Changes to a minibinder against UPF0127 protein PYRAB11210

The target was UPF0127 protein PYRAB11210 from Pyrococcus abyssi.

Target sequence: MGVIINESKSVKWEGKVEIADNFIKRAFGFMLRNPGHALIFILPFETRFNATIHGFFMLKSIDVIFLDSEKTVVDVTTLRPWRIYVPKKAAKYVIEGPVGLRKVLKVEVGDKVEWIT

Starting binder sequence: DEDESEERELRTKRRSLRIEARQEGDRVIINAHVTIKDPDGKEKTGVWRLVIDKNGVRSSLTGDITMEDLKELFRDPKELQREAEREERERRQ

Predicted complex (target, then binder):
Amino acid sequence: MGVIINESKSVKWEGKVEIADNFIKRAFGFMLRNPGHALIFILPFETRFNATIHGFFMLKSIDVIFLDSEKTVVDVTTLRPWRIYVPKKAAKYVIEGPVGLRKVLKVEVGDKVEWIT
Amino acid sequence: DEDESEERELRTKRRSLRIEARQEGDRVIINAHVTIKDPDGKEKTGVWRLVIDKNGVRSSLTGDITMEDLKELFRDPKELQREAEREERERRQ
Repeated sequence: MGVIINESKSVKWEGKVEIADNFIKRAFGFMLRNPGHALIFILPFETRFNATIHGFFMLKSIDVIFLDSEKTVVDVTTLRPWRIYVPKKAAKYVIEGPVGLRKVLKVEVGDKVEWIT
Repeated sequence: DEDESEERELRTKRRSLRIEARQEGDRVIINAHVTIKDPDGKEKTGVWRLVIDKNGVRSSLTGDITMEDLKELFRDPKELQREAEREERERRQ
């Protein structure tokens, strides 16, 4: 169990938080899995294209929050199956989770986000 | 130690999906091997290949499988997943 916190707005999301800290885990993401928990990617490079996400073989849409190296939100989207999304700005961290995650956390570009696993 | 791999699979009597991924240096290659068999026993096979690197995500599809086939396979993913789990239990008998 873990928690994701929007520090800028003092709200949180509680649930399982999984860290994807290697290429394979990041590439697979929620492929063939129900997105019932949060999956946080730690990217080796802070660029737009390294933070590109894909929905191939995904079972459901997911909410996605992109963070820079200061853990400031730089982009937010909902990714549908069979789509590719390139964030509007470079990101160091990516949070993927069930649709509704972005609403619970009230995330907006510029917010600060932290997590505890 | 550098080249890691992982596999995920979903299989029913008429449909098989085996997804393998491996790391090659700074890139990840995903191959999704798809087989779809119609009720007449005719088979379509193909490979969906995905390359992920610093330049982004690129894909290709080879063989007899079309993009429409893939979308139809995943039209009801919950049912596909339930069917695969049921058939896996039956195979273990």

All structures and outcomes described here were predicted by computation, and none was measured.

1. Glu6→Val/Arg8→Gln/Gln23→Tyr/Val28→Phe was inferior by the score to the starting binder, which remained the running best. Originally, binder Glu6 and Arg8 lay against target Phe28, with Arg8 also hydrogen-bonding to the backbone of target Met31, while binder Gln23 and Val28 met target Phe23. The candidate could not be placed reliably, so a lost hydrogen bond and crowding by the new rings were only possible explanations.

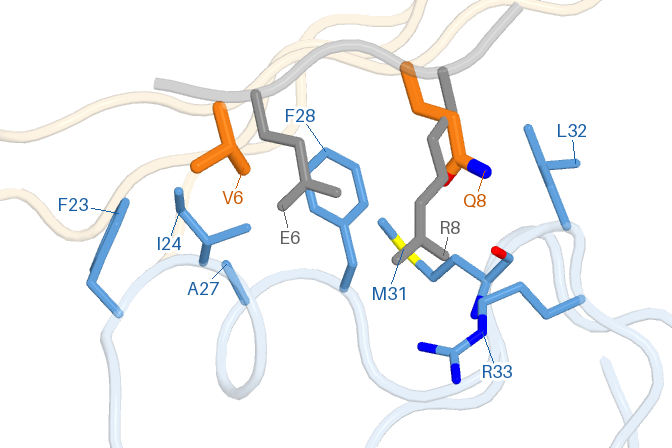
Binder changes Arg8→Gln/Glu6→Val, with old side chains in gray, new ones in orange, and target residues including Phe28, Met31, Leu32 and Arg33 in blue. Each close-up shows one of several predicted models, with close polar atoms joined by dashes; the text follows the consensus of the predictions, so the two can differ.

2. Glu7→Ser/Met67→Lys scored about level with the running best and was not kept. Binder position 7, on the first strand, only grazed target Phe28 with either side chain. In the first helix, lysine gave up methionine's faint contact with target Trp82. Both positions appeared peripheral.

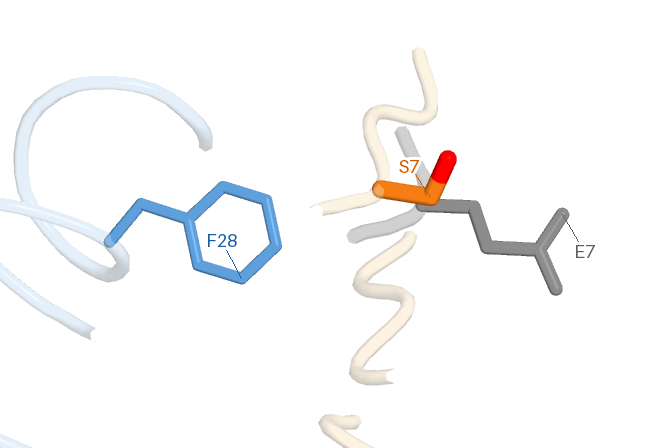
Binder change Glu7→Ser beside target Phe28.

3. The candidate carrying Glu4→Trp/Gly25→Leu/Asp26→Trp was inferior by the score. These binder loop residues had contributed little contact: Glu4 brushed target Asn22 and Ile24, Asp26 brushed target Phe23, and Gly25 had no consistent partner. No dependable model of the complex emerged. Bulky replacements may have disturbed the loops, but the contacts did not explain the decline.

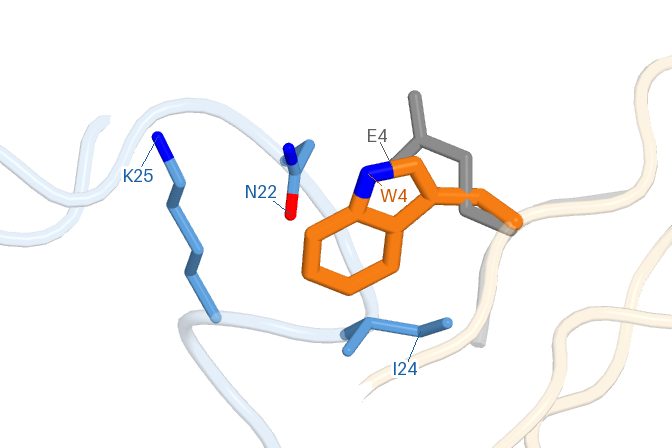
Binder change Glu4→Trp with target Asn22, Ile24 and Lys25.

4. By the score, Gln23→Leu/Val28→Trp was inferior to the running best. From neighboring binder strands, Gln23 had covered target Phe23 and Ile24, and Val28 had covered target Phe23 and Ala27. The new arrangement was uncertain. As in candidate 1, an aromatic ring at position 28 may have been too large to sit against this target helix.

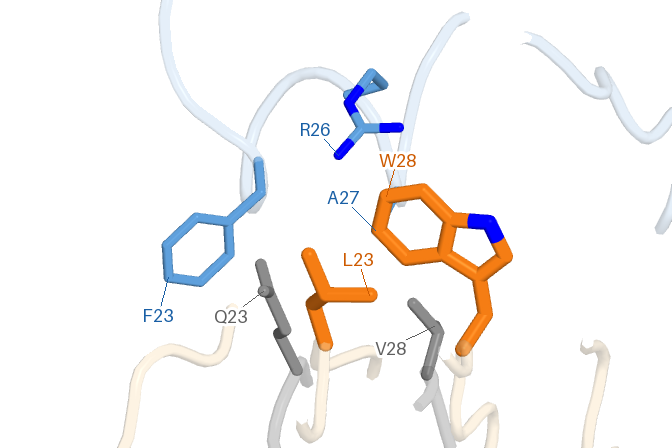
Val28→Trp/Gln23→Leu near target Phe23, Arg26 and Ala27, with the old binder superimposed on the new pose.

5. Ile19→Arg/Ala21→Met proved inferior by the score. On the binder's second strand, Ile19 had nestled among target Phe28, Met31, Leu32 and Phe57, with binder Ala21 alongside on target Phe28. The candidate had no trustworthy placement. Burying a charge in this nonpolar patch was a plausible cost, although the larger residue at position 21 could also have contributed.

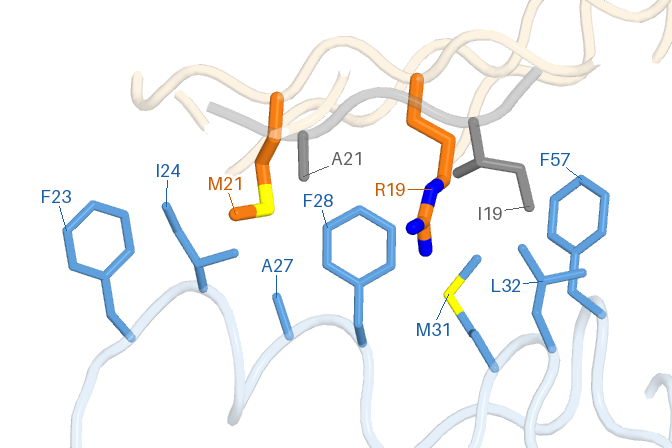
Binder changes Ile19→Arg/Ala21→Met with target Phe28, Met31, Leu32 and Phe57.

6. Val28→Met/Ile52→Val left the score essentially unchanged, and the starting binder stayed on. Binder Met28 kept valine's contacts with target Phe23 and Ala27, suggesting that a flexible chain could fit there. The shorter residue at binder position 52, on the fourth strand, met target Phe49 instead of Ala27. New contacts elsewhere may have offset the loss of binder Arg8's hydrogen bond.

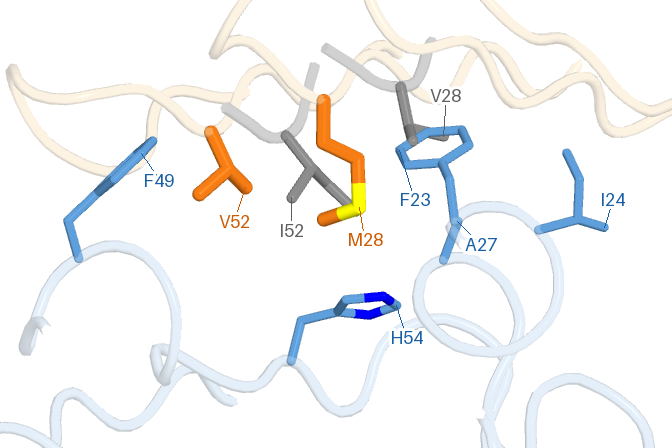
Binder changes Val28→Met/Ile52→Val with target Phe23, Ala27 and Phe49.

7. Ser59→Val/Pro77→Leu was superior by the score and became the running best. On the binder's fifth strand, Ser59 had lacked a stable partner, whereas valine set its nonpolar branches against target Phe56. In the second helix, binder Leu77 lost proline's contact with target Leu59, but binder Lys78 no longer sat near the like charge of target Lys60. Added packing or eased repulsion could have accounted for the gain.

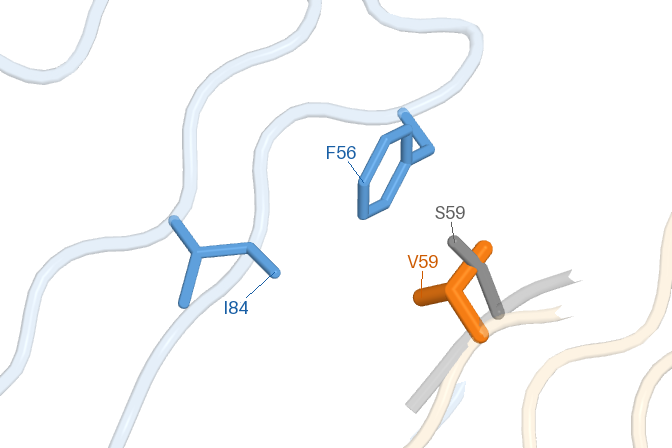
Binder change Ser59→Val with target Phe56 and Ile84.

8. Against the new running best, Leu50→Ile/Lys78→Glu was inferior by the score. Binder Leu50, on the fourth strand, had rested on target His54, and binder Lys78 on target Leu59. Isoleucine branches closer to the backbone than leucine, and glutamate reverses the charge. With no reliable structure and both changes made together, neither could be singled out.

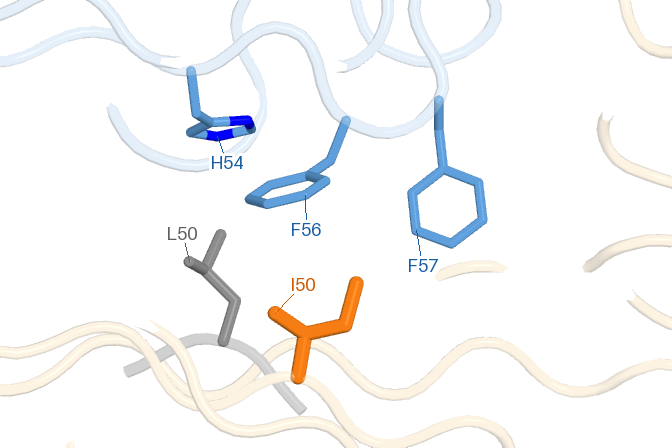
Binder change Leu50→Ile with target His54, Phe56 and Phe57.

9. Val59→Ala/Leu77→Pro/Lys78→Glu/Glu79→Ala was slightly superior by the score, and all four changes were carried forward. Binder Glu78 formed a salt bridge with target Lys60, and the restored Pro77 again met target Leu59. Binder Ala59 gave up the contact with target Phe56, while position 79 had no regular partner before or after. The charge pairing plausibly helped outweigh the lost packing, and it hinted that Leu50→Ile had been the burden in candidate 8.

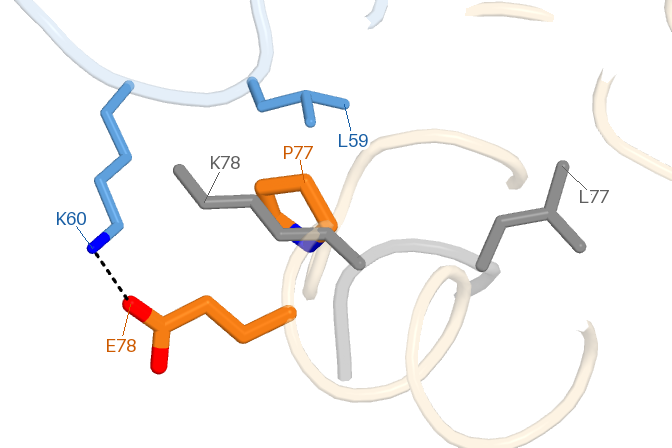
Lys78→Glu/Leu77→Pro near target Leu59 and Lys60, with the old binder overlaid on the new pose.

10. With Asn31→Asp/Glu78→Lys, the candidate was inferior by the score. Returning binder position 78 to lysine removed the salt bridge to target Lys60. Binder position 31, on the third strand, made no lasting target contact in either form. The broken charge pair was the likelier cause, though an effect of aspartate on the binder's own sheet could not be excluded.

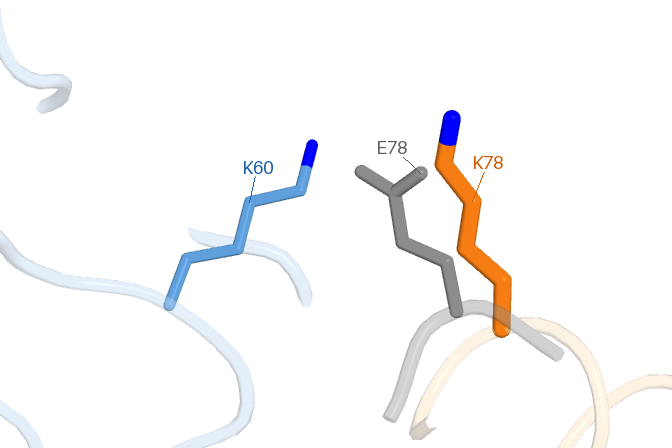
Binder change Glu78→Lys with target Lys60.

11. Arg8→Tyr/Ile19→Met/Gln23→Trp was far inferior by the score. In the running best, binder Arg8 hydrogen-bonded to the backbone of target Gly29 and Met31, an arrangement that tyrosine could hardly reproduce. Binder Ile19 filled the patch around target Met31 and Leu32, and binder Gln23 lay on target Phe23 and Ile24. No credible pose was obtained, so the cost could not be divided among the three sites.

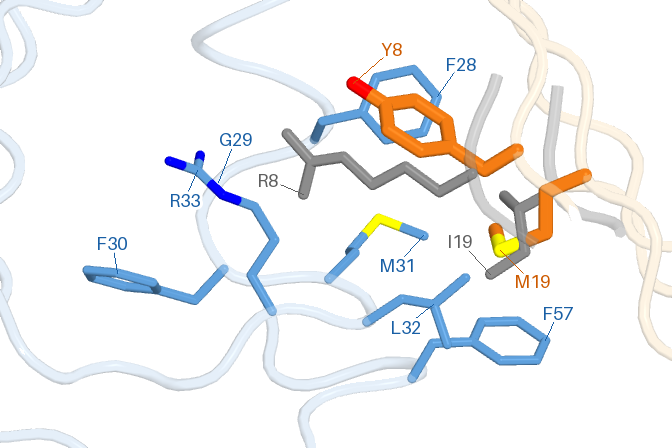
Binder changes Arg8→Tyr/Ile19→Met with target Phe28 through Arg33 and Phe57.

12. Glu7→Thr/Arg14→Asp/Phe74→Trp was superior by the score and took over as the running best. In the binder's first helix, Trp74 retained phenylalanine's contacts with target Leu32, Phe57 and Trp82, added packing against target Met58, and hydrogen-bonded to that residue's backbone. Tryptophan offers both a broader ring and an NH donor. Binder Thr7 still only skimmed target Phe28, and loop position 14 remained without a steady partner, making Trp74 the probable, though not isolated, source of the gain.

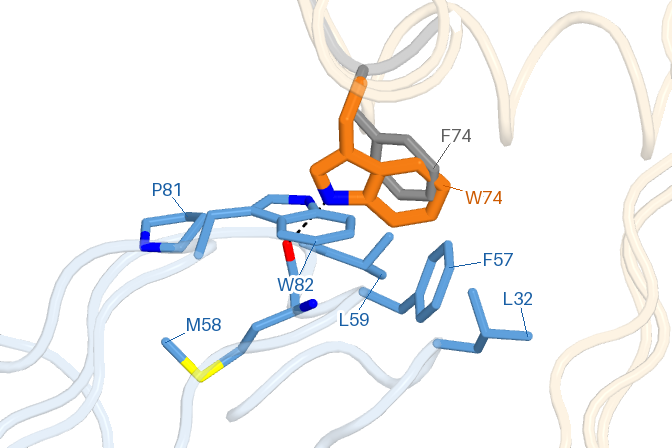
Binder change Phe74→Trp with target Leu32, Phe57, Met58 and Trp82.

13. Val28→Met/Trp74→Ile came out inferior by the score. Binder Ile74 touched target Leu32, Phe57 and Leu59 but lost target Met58 and Trp82, along with the backbone hydrogen bond. Binder Arg8 lost its hydrogen bonds too. Since binder Met28 preserved the contacts with target Phe23 and Ala27 and had been tolerated in candidate 6, removal of the tryptophan was the more likely cause.

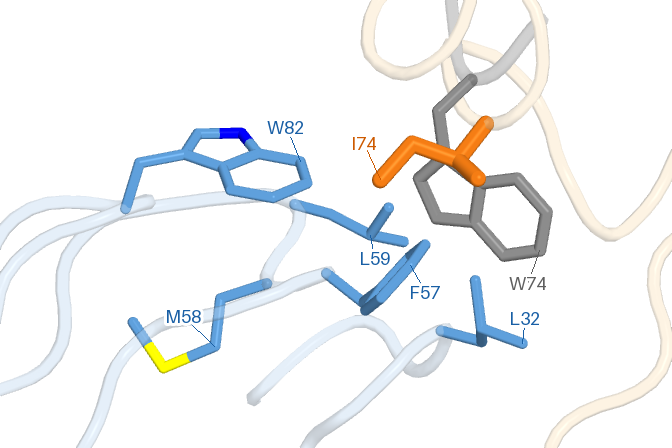
Trp74→Ile near target Leu32, Phe57, Met58, Leu59 and Trp82, with the old binder superimposed on the new pose.

14. By the score, Arg8→Gly/Asp53→Thr/Pro77→Ala/Arg82→Lys was inferior by a wide margin. Glycine removed the side chain that had lain along target Phe28, Leu32 and Arg33 and bonded to the target backbone, and it may also have loosened the first strand. Binder Pro77 had contacted target Leu59, whereas binder Asp53 and Arg82 had little or no contact. The complex was too uncertain to confirm an explanation.

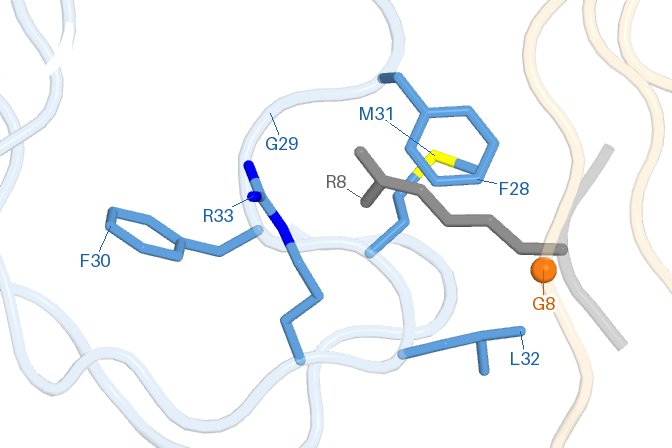
Binder change Arg8→Gly with target Phe28 through Arg33.

15. Glu6→Val/Arg8→Asp/Gln23→Met/Asn55→Trp was inferior by the score. Binder Val6 and Met23 each added contact with target Ile24, while Trp55, in a binder loop, found no consistent partner. Binder Asp8 still touched target Phe28 and Leu32 and removed the like-charge pairing with target Arg33, but the hydrogen bonds to target Gly29 and Met31 disappeared. This suggested that arginine's hydrogen bonds were worth more than relief from the repulsion.

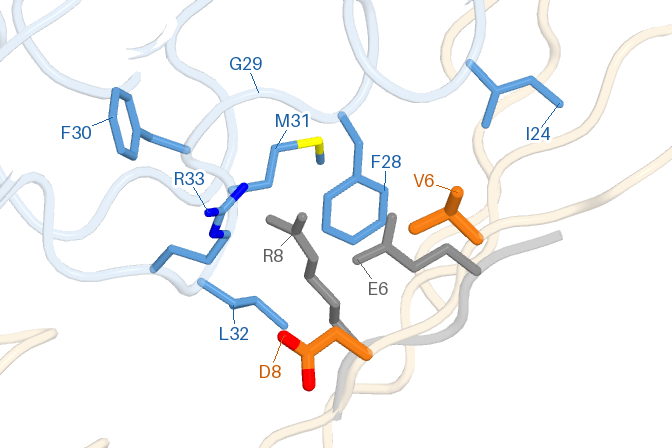
Binder changes Arg8→Asp/Glu6→Val with target Ile24 and Phe28 through Arg33.

16. The score placed Asp26→Ala/Leu50→Phe as far inferior to the running best. Binder position 26 grazed target Phe23 as before, and binder Phe50 reached target Phe57 as well as Phe56. Elsewhere, binder Arg8 and Leu17 came away from target Leu32, and binder Ile30 from target Ala27. The larger ring may have wedged the surfaces apart, gaining a local contact at the expense of the surrounding fit.

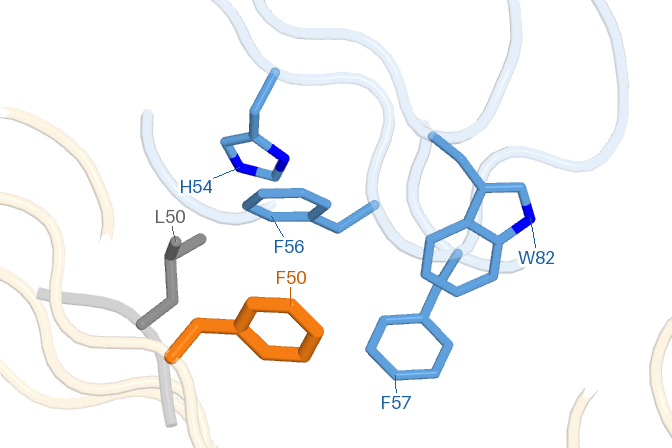
Binder change Leu50→Phe with target His54, Phe56, Phe57 and Trp82.

17. Glu6→Tyr/Gly25→Ile/Val57→Leu was comparable by the score and was not adopted. Binder Tyr6 met target Ile24 in place of Phe28, and binder Ile25 made no persistent contact. On the fifth strand, the longer Leu57 settled against target Thr52 and His54. These gains may have been cancelled as binder Leu70 left target Trp82 and binder Gln81 lost a hydrogen bond to target Asn34.

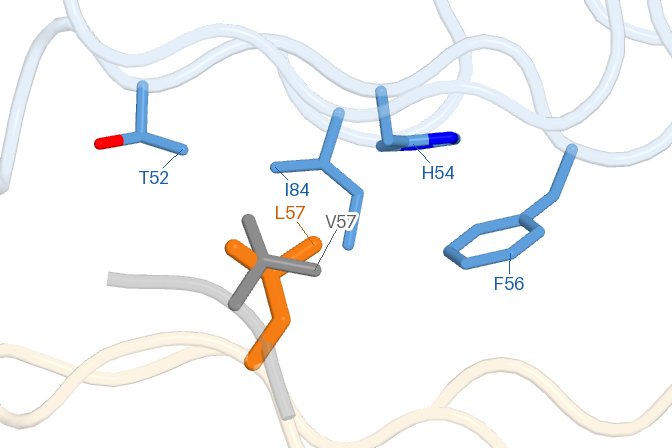
Binder change Val57→Leu with target Thr52, His54, Phe56 and Ile84.

18. Glu6→Leu/Arg22→Trp/Asp26→Val/Val28→Trp was greatly inferior by the score. Binder Leu6 added contact with target Ile24, but binder Trp22 and Val26 offered nonpolar surface that the target scarcely used. Binder Trp28 shifted from target Ala27 to Ile24 while keeping target Phe23, and binder Arg8 lost its bond to target Gly29. The result was again consistent with excess bulk at position 28, without isolating it.

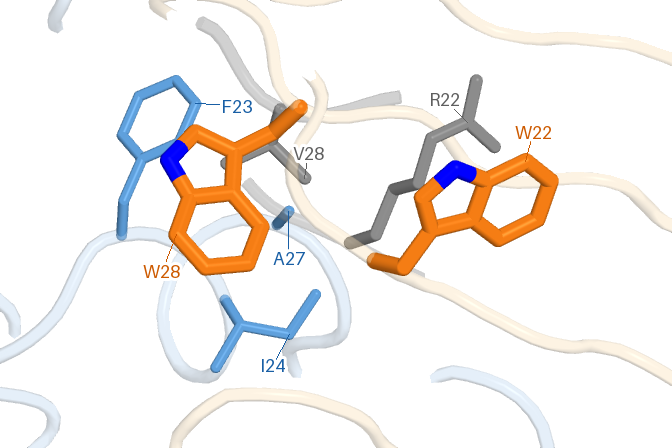
Binder changes Val28→Trp/Arg22→Trp with target Phe23, Ile24 and Ala27.

The best design overall was candidate 12, which differed from the start by Glu7→Thr/Arg14→Asp/Ser59→Ala/Phe74→Trp/Lys78→Glu/Glu79→Ala. It was far superior to the starting binder by the score, and its interface was predicted with moderate confidence.

Final binder sequence: DEDESETRELRTKDRSLRIEARQEGDRVIINAHVTIKDPDGKEKTGVWRLVIDKNGVRASLTGDITMEDLKELWRDPEALQREAEREERERRQ

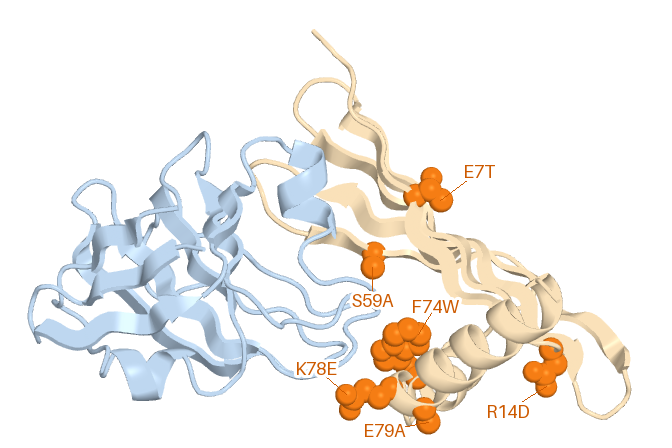
The whole final complex, with the target in pale blue, the binder in pale orange, and side chains that differ from the start as orange spheres.

The predictions favored a closely fitted nonpolar sheet over target Phe23, Ala27, Phe28, Met31, Leu32, Phe56 and Phe57. Binder Leu17, Ile19, Ala21, Val28, Ile30, Trp48 and Leu50 supplied much of that surface, although Leu17, Ile30 and Trp48 were never varied. Valine or methionine suited binder position 28, and no candidate that replaced Ile19 or Leu50 matched the running best.

Around this core, the predictions favored side chains that combined packing with a specific polar interaction: arginine at binder position 8 for the backbone of target Gly29 and Met31, tryptophan at 74 for target Phe57, Trp82 and the Met58 backbone, and glutamate at 78 for target Lys60.

They disfavored candidates that replaced binder Arg8, even with an acid near target Arg33, or that put a charge at binder position 19, an aromatic ring at 28 or 50, or isoleucine at 74. Bulky nonpolar residues in the loops brought no predicted benefit. Because every candidate combined several changes, these preferences for individual positions remained inferences.